Nanobody substitutions against an SCP2 domain-containing protein

The target is an SCP2 domain-containing protein from a Deltaproteobacteria bacterium.

Target sequence: MKFNNAKEVFERMPESFDSEAAEGVNVVYQFNINDATPADYTVKIKDGALEVSAGVHENPTLNLSMSEENWLKLVEGKLNPAMAFMSGKIKAKGDLFVAQKFGTYFKLS

Starting nanobody, numbered sequentially along the chain: QVQLQESGGGLVQAGGSLRLSCAVSGITFREVLMYWYRQAPGKQRELVAIILGEEMIYYADSAKGRFTISRDNTKNTVYLQMDNLKPEDTAVYYCNARDRDGDYWGQGTQVTVSS

Computed backbone of the complex, before any changes:
Amino acid sequence: MKFNNAKEVFERMPESFDSEAAEGVNVVYQFNINDATPADYTVKIKDGALEVSAGVHENPTLNLSMSEENWLKLVEGKLNPAMAFMSGKIKAKGDLFVAQKFGTYFKLS
Amino acid sequence: QVQLQESGGGLVQAGGSLRLSCAVSGITFREVLMYWYRQAPGKQRELVAIILGEEMIYYADSAKGRFTISRDNTKNTVYLQMDNLKPEDTAVYYCNARDRDGDYWGQGTQVTVSS
Repeated sequence: MKFNNAKEVFERMPESFDSEAAEGVNVVYQFNINDATPADYTVKIKDGALEVSAGVHENPTLNLSMSEENWLKLVEGKLNPAMAFMSGKIKAKGDLFVAQKFGTYFKLS
Repeated sequence: QVQLQESGGGLVQAGGSLRLSCAVSGITFREVLMYWYRQAPGKQRELVAIILGEEMIYYADSAKGRFTISRDNTKNTVYLQMDNLKPEDTAVYYCNARDRDGDYWGQGTQVTVSS
């Protein structure tokens, strides 16, 4: 799937969200897409429900920071996540097991 | 104080297997990215594998299909299972942990593969 910008990716997350995969999950992902407008998005997953909003959460489970280009490459499957972390294209603060789980809450189709 | 301690190296015949371990202490293990590197005599240190969490993995071309990286959060340990070993795999193997604050290395464990 191809996206035009970071905002579109966040706006369309509900379209692919897998509520069954997210049962019992309680996490807050804080994204900083440092050259996008808006740059900050909060993605909350609680008991199979998804909430996506622009802004900064006070106490996220995990912070992820990257450029818009790298965000789009990542969601399009053009950027290996482990290599992206190694090269500094993605920076994270918090529980990396939470980071690895993010994609599992969304349907691949 | 952060400590990484490799073990499991040794002498093995070509075609054999070894499992390396790296025990990590002094840091929040779930917050670190774990790597295996190796360095043969007279060569530059090279990346072997990366693991983020349990499932986000990268292998260098030299390791693909033969080596498996994994981690156990209950033991704060990362592993490298090395199968079908070749003489060219002979090197000192290092584990490396990286977080936002630092880049931490173990002392290394020698792997020697005889023909």

Every structure and binding outcome here is a computed prediction, and nothing has been measured.

Q: The starting nanobody is the first reference and has no reliably modelled position on the target, so its contacts are unknown. What does E55P in CDR2 do?

A: Predicted binding is essentially unchanged. The variant cannot be placed reliably either, and the reference stays.

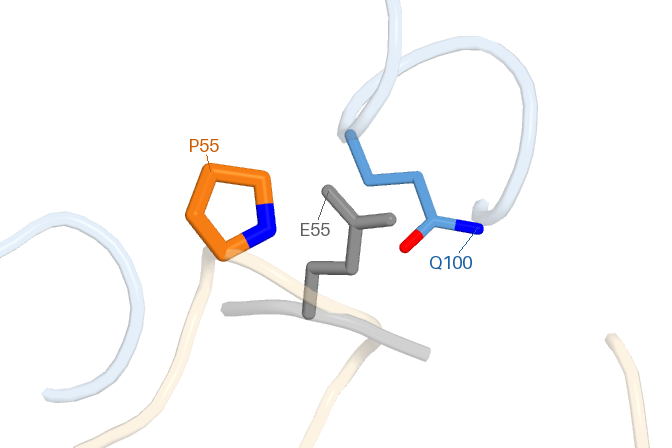
E55P near target Q100, with the old side chain gray, the new one orange and target residues blue. Only one of the repeated predictions is pictured each time, with dashes for its possible hydrogen bonds; only those that persist from model to model count as bonds in the text.

Q: What about I50Y, also in CDR2?

A: Predicted binding is reduced. The placement remains uncertain, so contacts cannot explain why.

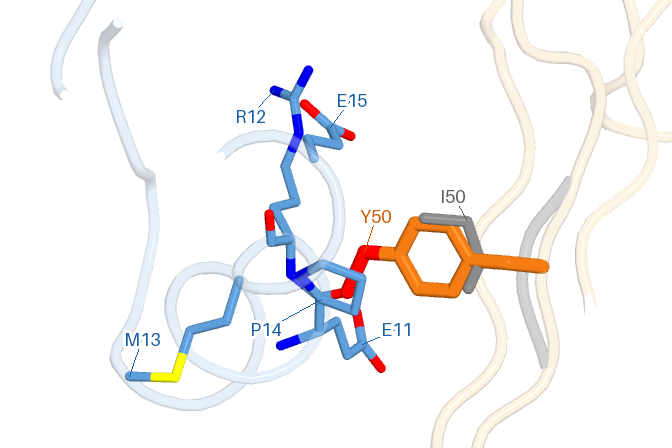
I50Y near target E11, R12, M13, P14 and E15, with the old binder laid onto the new pose.

Q: How does L52N, a polar replacement in CDR2, fare?

A: The predicted effect is negative. Again there is no dependable interface to interpret.

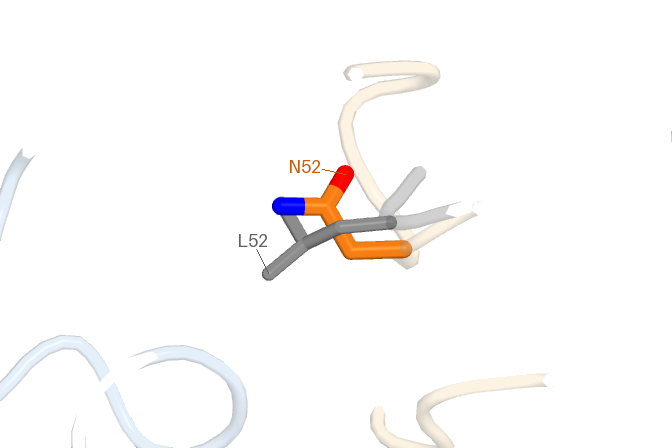
L52N, with the old binder laid onto the new pose and no target residue close enough to draw.

Q: What if the same leucine becomes valine, L52V?

A: Predicted binding is improved, and this variant becomes the reference. A credible complex appears, with V52 against target A82, F85 and L96. This greasy patch probably suits a compact hydrophobic residue better than the longer leucine or polar asparagine.

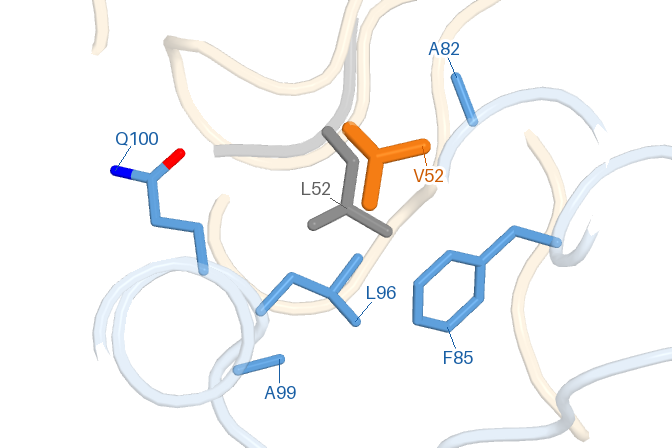
L52V near target A82, F85, L96, A99 and Q100.

Q: E31 in CDR1 rests against target G94. What does E31D do?

A: The variant is predicted to bind more weakly, and its placement becomes uncertain. Aspartate keeps the charge but is shorter, so reach may matter here.

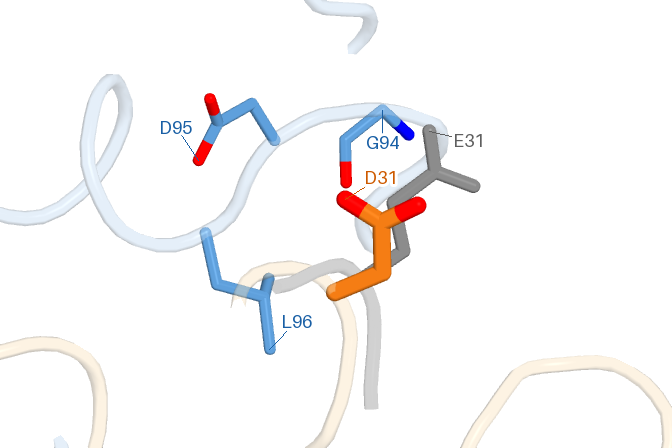
E31D near target G94, D95 and L96.

Q: In CDR2, G53 grazes target L96, F97 and Q100, while E54 touches F97 and has a backbone hydrogen bond with Q100. How do G53Y and E54K fare together with E31D?

A: Predicted binding is greatly reduced, with no reliable complex. E31D is already unfavorable alone. A bulky tyrosine or a reversed charge could add to the damage, but their effects cannot be separated.

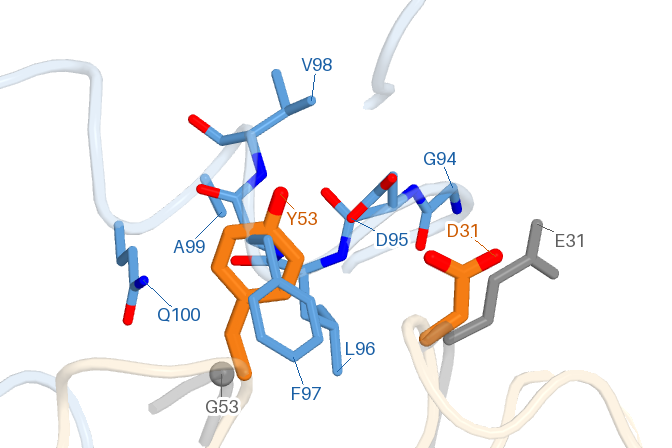
G53Y and E31D near target G94, D95, L96, F97 and Q100, with the variant laid onto the earlier pose.

Q: What happens when E31, beside target G94, turns hydrophobic in E31L?

A: The substitution is predicted to be damaging, and the model loses its clear placement. Taken with E31D, this suggests a preference for a side chain that is both long and polar.

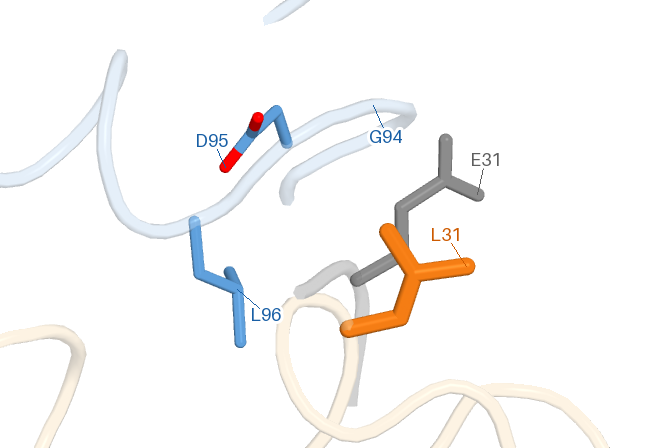
E31L near target G94, D95 and L96.

Q: R30 in CDR1 lies against target D95 and F97, forms a salt bridge with D95, and hydrogen-bonds to L96 backbone to backbone. What does R30Y do?

A: The variant is less likely to bind, by the model, and has no dependable placement. Tyrosine cannot pair a positive charge with D95, which probably accounts for the loss.

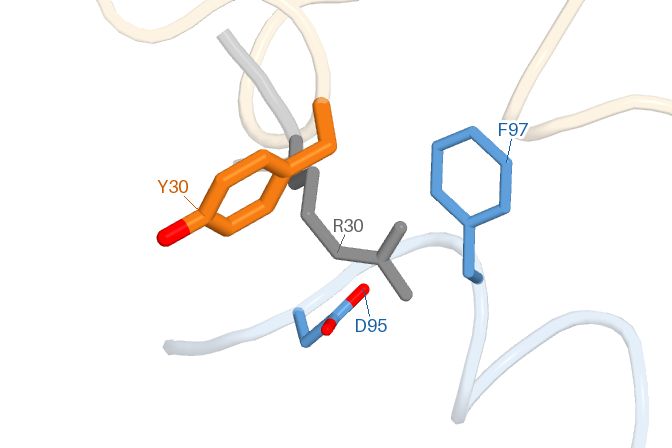
R30Y near target D95 and F97.

Q: V52 touches target A82, F85 and L96, G53 grazes L96, F97 and Q100, and R100 in CDR3 meets target K93. What do V52L, G53S and R100Y do together?

A: The predicted effect is strongly negative, and the complex becomes uncertain. Undoing the helpful valine is a plausible cause, so this says little about either of the other substitutions.

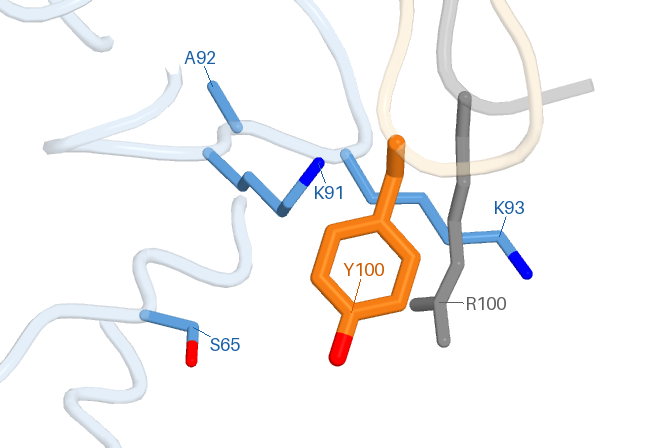
R100Y near target S65, K91, A92 and K93.

Q: G53 makes only glancing contact with target L96, F97 and Q100. What about G53A alone?

A: This variant is predicted to bind more tightly and becomes the reference. A53 sits firmly against those same residues. Its methyl group probably fills a small gap, and alanine may also steady the loop.

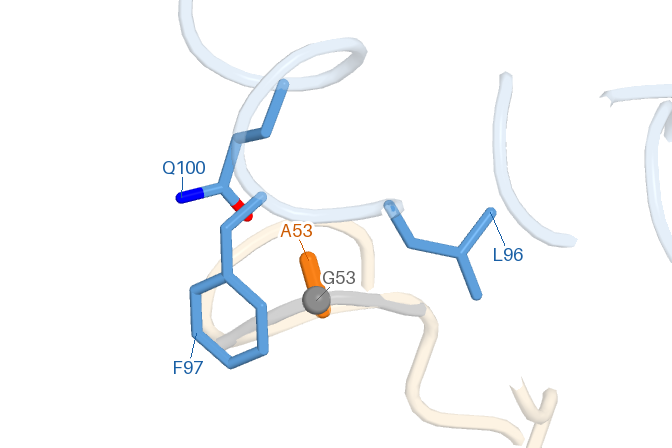
G53A near target L96, F97 and Q100.

Q: Y58 in CDR2 contacts target M83. What does Y58L do?

A: Predicted binding is about the same, so the reference keeps Y58. L58 reaches target M83 and M86, and binder D101 gains a salt bridge with target K93. However, binder L47 leaves M86, and V52 leaves A82 and L96. The gains and losses may cancel.

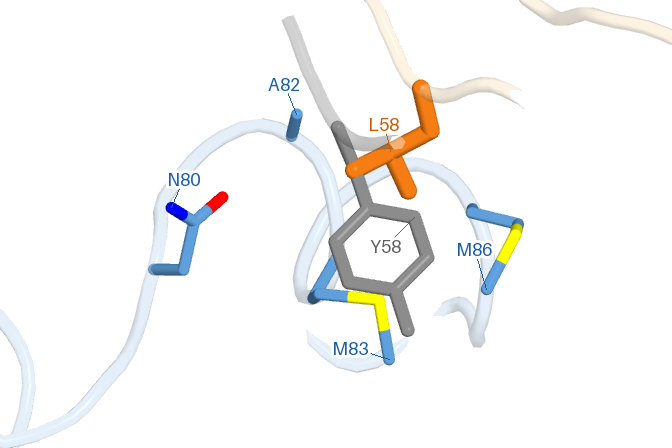
Y58L near target N80, A82, M83 and M86.

Q: L33 in CDR1 lies against target F85 and L96. How does L33R fare?

A: It is predicted to be severely damaging, leaving no reliable placement. Burying a long, charged side chain against these hydrophobic residues is probably costly.

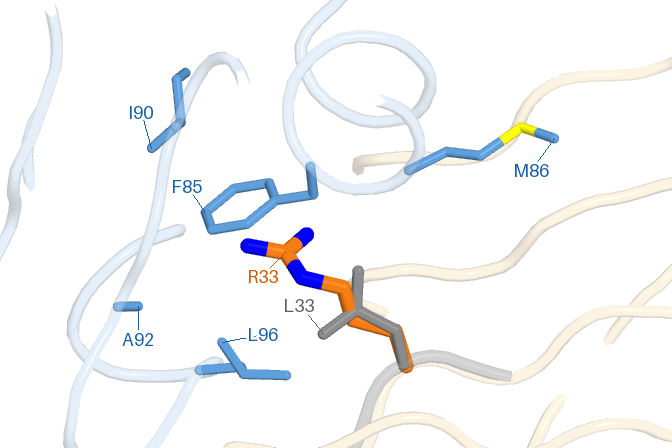
L33R near target F85, M86, I90, A92 and L96, with the variant laid onto the earlier pose.

Q: Y35 in CDR1 touches target M86. What does Y35I do?

A: Predicted binding is greatly improved, making this the reference. I35 still touches M86, and binder L33 and R98 now join it, although L33 leaves target L96 and binder L47 leaves M86. Removing the large ring may let the methionine settle more snugly into the nanobody.

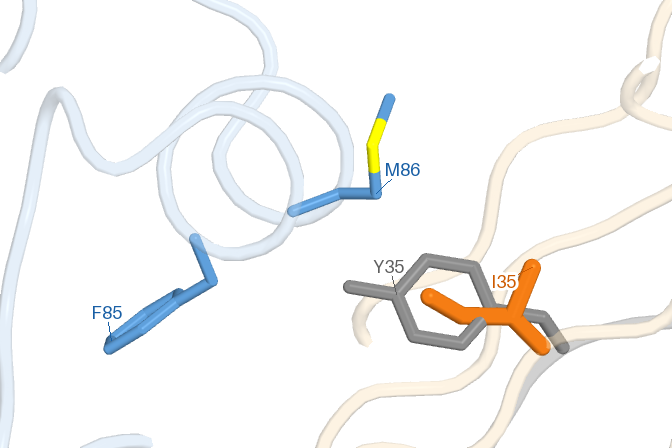
Y35I near target F85 and M86.

Q: L33 now contacts target F85 and M86. What about L33I?

A: The substitution is predicted to be tolerated, with no clear gain, so L33 stays. Isoleucine keeps F85 but loses M86. Hydrophobic character seems to count for more here than exact shape.

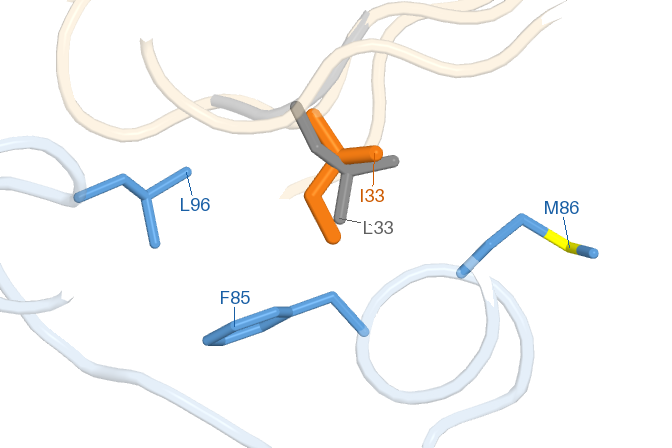
L33I near target F85, M86 and L96.

Q: M56 in CDR2 lies against target P81, F85 and Q100. What does M56N do?

A: Predicted binding is reduced. N56 has a backbone hydrogen bond with Q100 but gives up methionine's packing. The short polar side chain probably covers too little of the proline and phenylalanine.

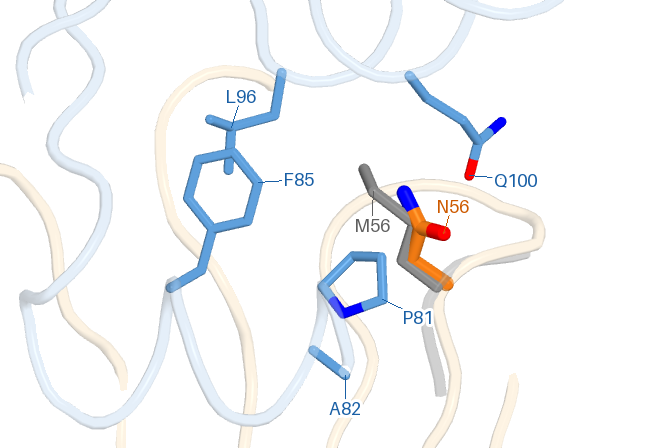
M56N near target P81, A82, F85, L96 and Q100.

Q: E55 touches target Q100 and has a backbone hydrogen bond with it. How does E55Y fare?

A: The predicted effect is roughly neutral, and E55 stays. Y55 keeps both interactions, and binder M56 gains a backbone hydrogen bond with Q100. Position 55 may contribute mainly through its backbone.

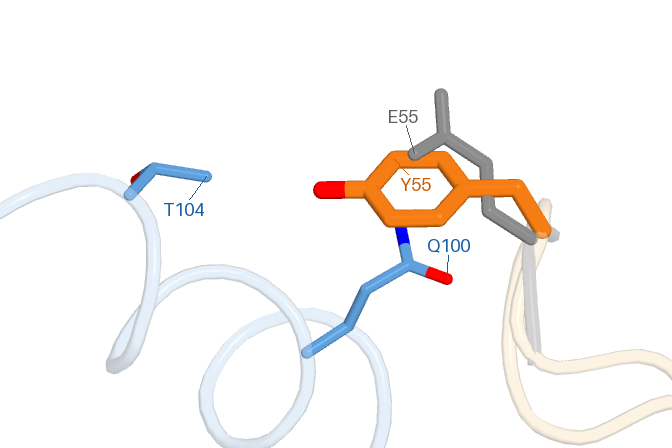
E55Y near target Q100 and T104.

Q: E31 touches target G94, M56 touches P81, F85 and Q100, and R100 lies against the similarly charged target K93. What do E31Q, M56W and R100Y do together?

A: The combination is predicted to be advantageous, and all three are carried forward. Q31 keeps the G94 contact. W56 keeps methionine's partners and adds target A99 and a backbone hydrogen bond with Q100. Y100 lies along target K91, A92 and K93, while binder L33 loses M86. Wider hydrophobic coverage and relief of charge repulsion are plausible reasons, but no single substitution can be credited.

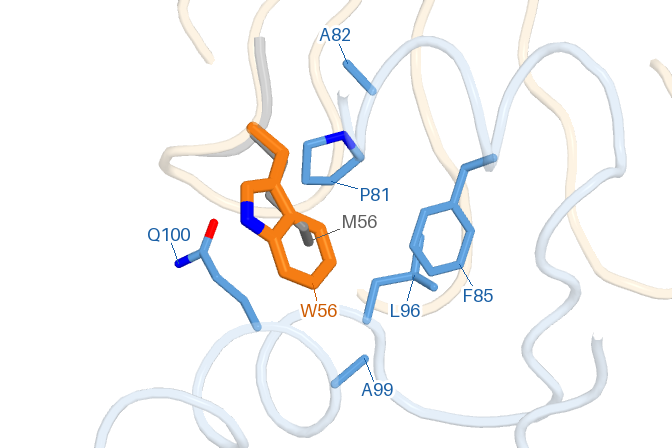
M56W near target P81, A82, F85, L96, A99 and Q100.

This variant is the best overall. It carries E31Q, Y35I, L52V, G53A, M56W and R100Y, has a confidently modelled interface, and is predicted to bind far more tightly than the start.

Final sequence: QVQLQESGGGLVQAGGSLRLSCAVSGITFRQVLMIWYRQAPGKQRELVAIIVAEEWIYYADSAKGRFTISRDNTKNTVYLQMDNLKPEDTAVYYCNARDYDGDYWGQGTQVTVSS

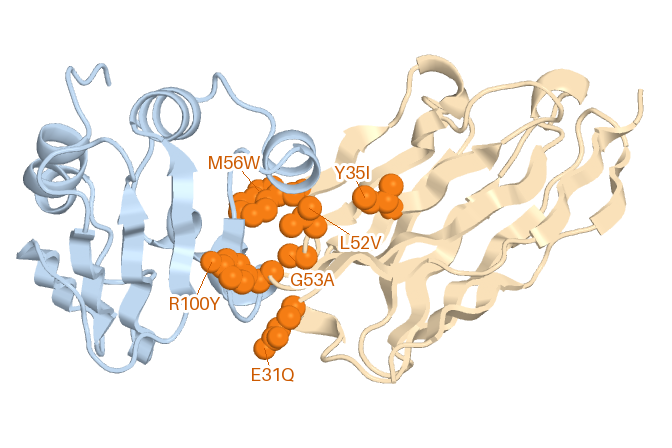
The final complex, with the target pale blue, the binder pale orange and side chains that differ from the start as orange spheres.

The predictions favor closely fitted hydrophobic residues over the target's helical patch of P81, A82, M83, F85, M86, L96 and F97. On the binder, that means leucine or isoleucine at 33, isoleucine at 35 and 50, valine at 52, alanine at 53, and a large hydrophobic residue at 56. Position 58 accepts tyrosine or leucine, and 55 accepts glutamate or tyrosine.

Around the patch, the modelled interface pairs binder R30 with target D95, has backbone hydrogen bonds between binder positions 54 to 56 and target Q100, and bonds binder R98 to the backbone of target M86. A long polar residue seems preferred at 31. An uncharged aromatic at 100 may suit the target's K91 and K93, though it succeeds only in combination.

The predictions argue against losing the arginine at 30, and against aspartate or leucine at 31, arginine at 33, tyrosine at 35 or 50, leucine at 52, and asparagine at 52 or 56.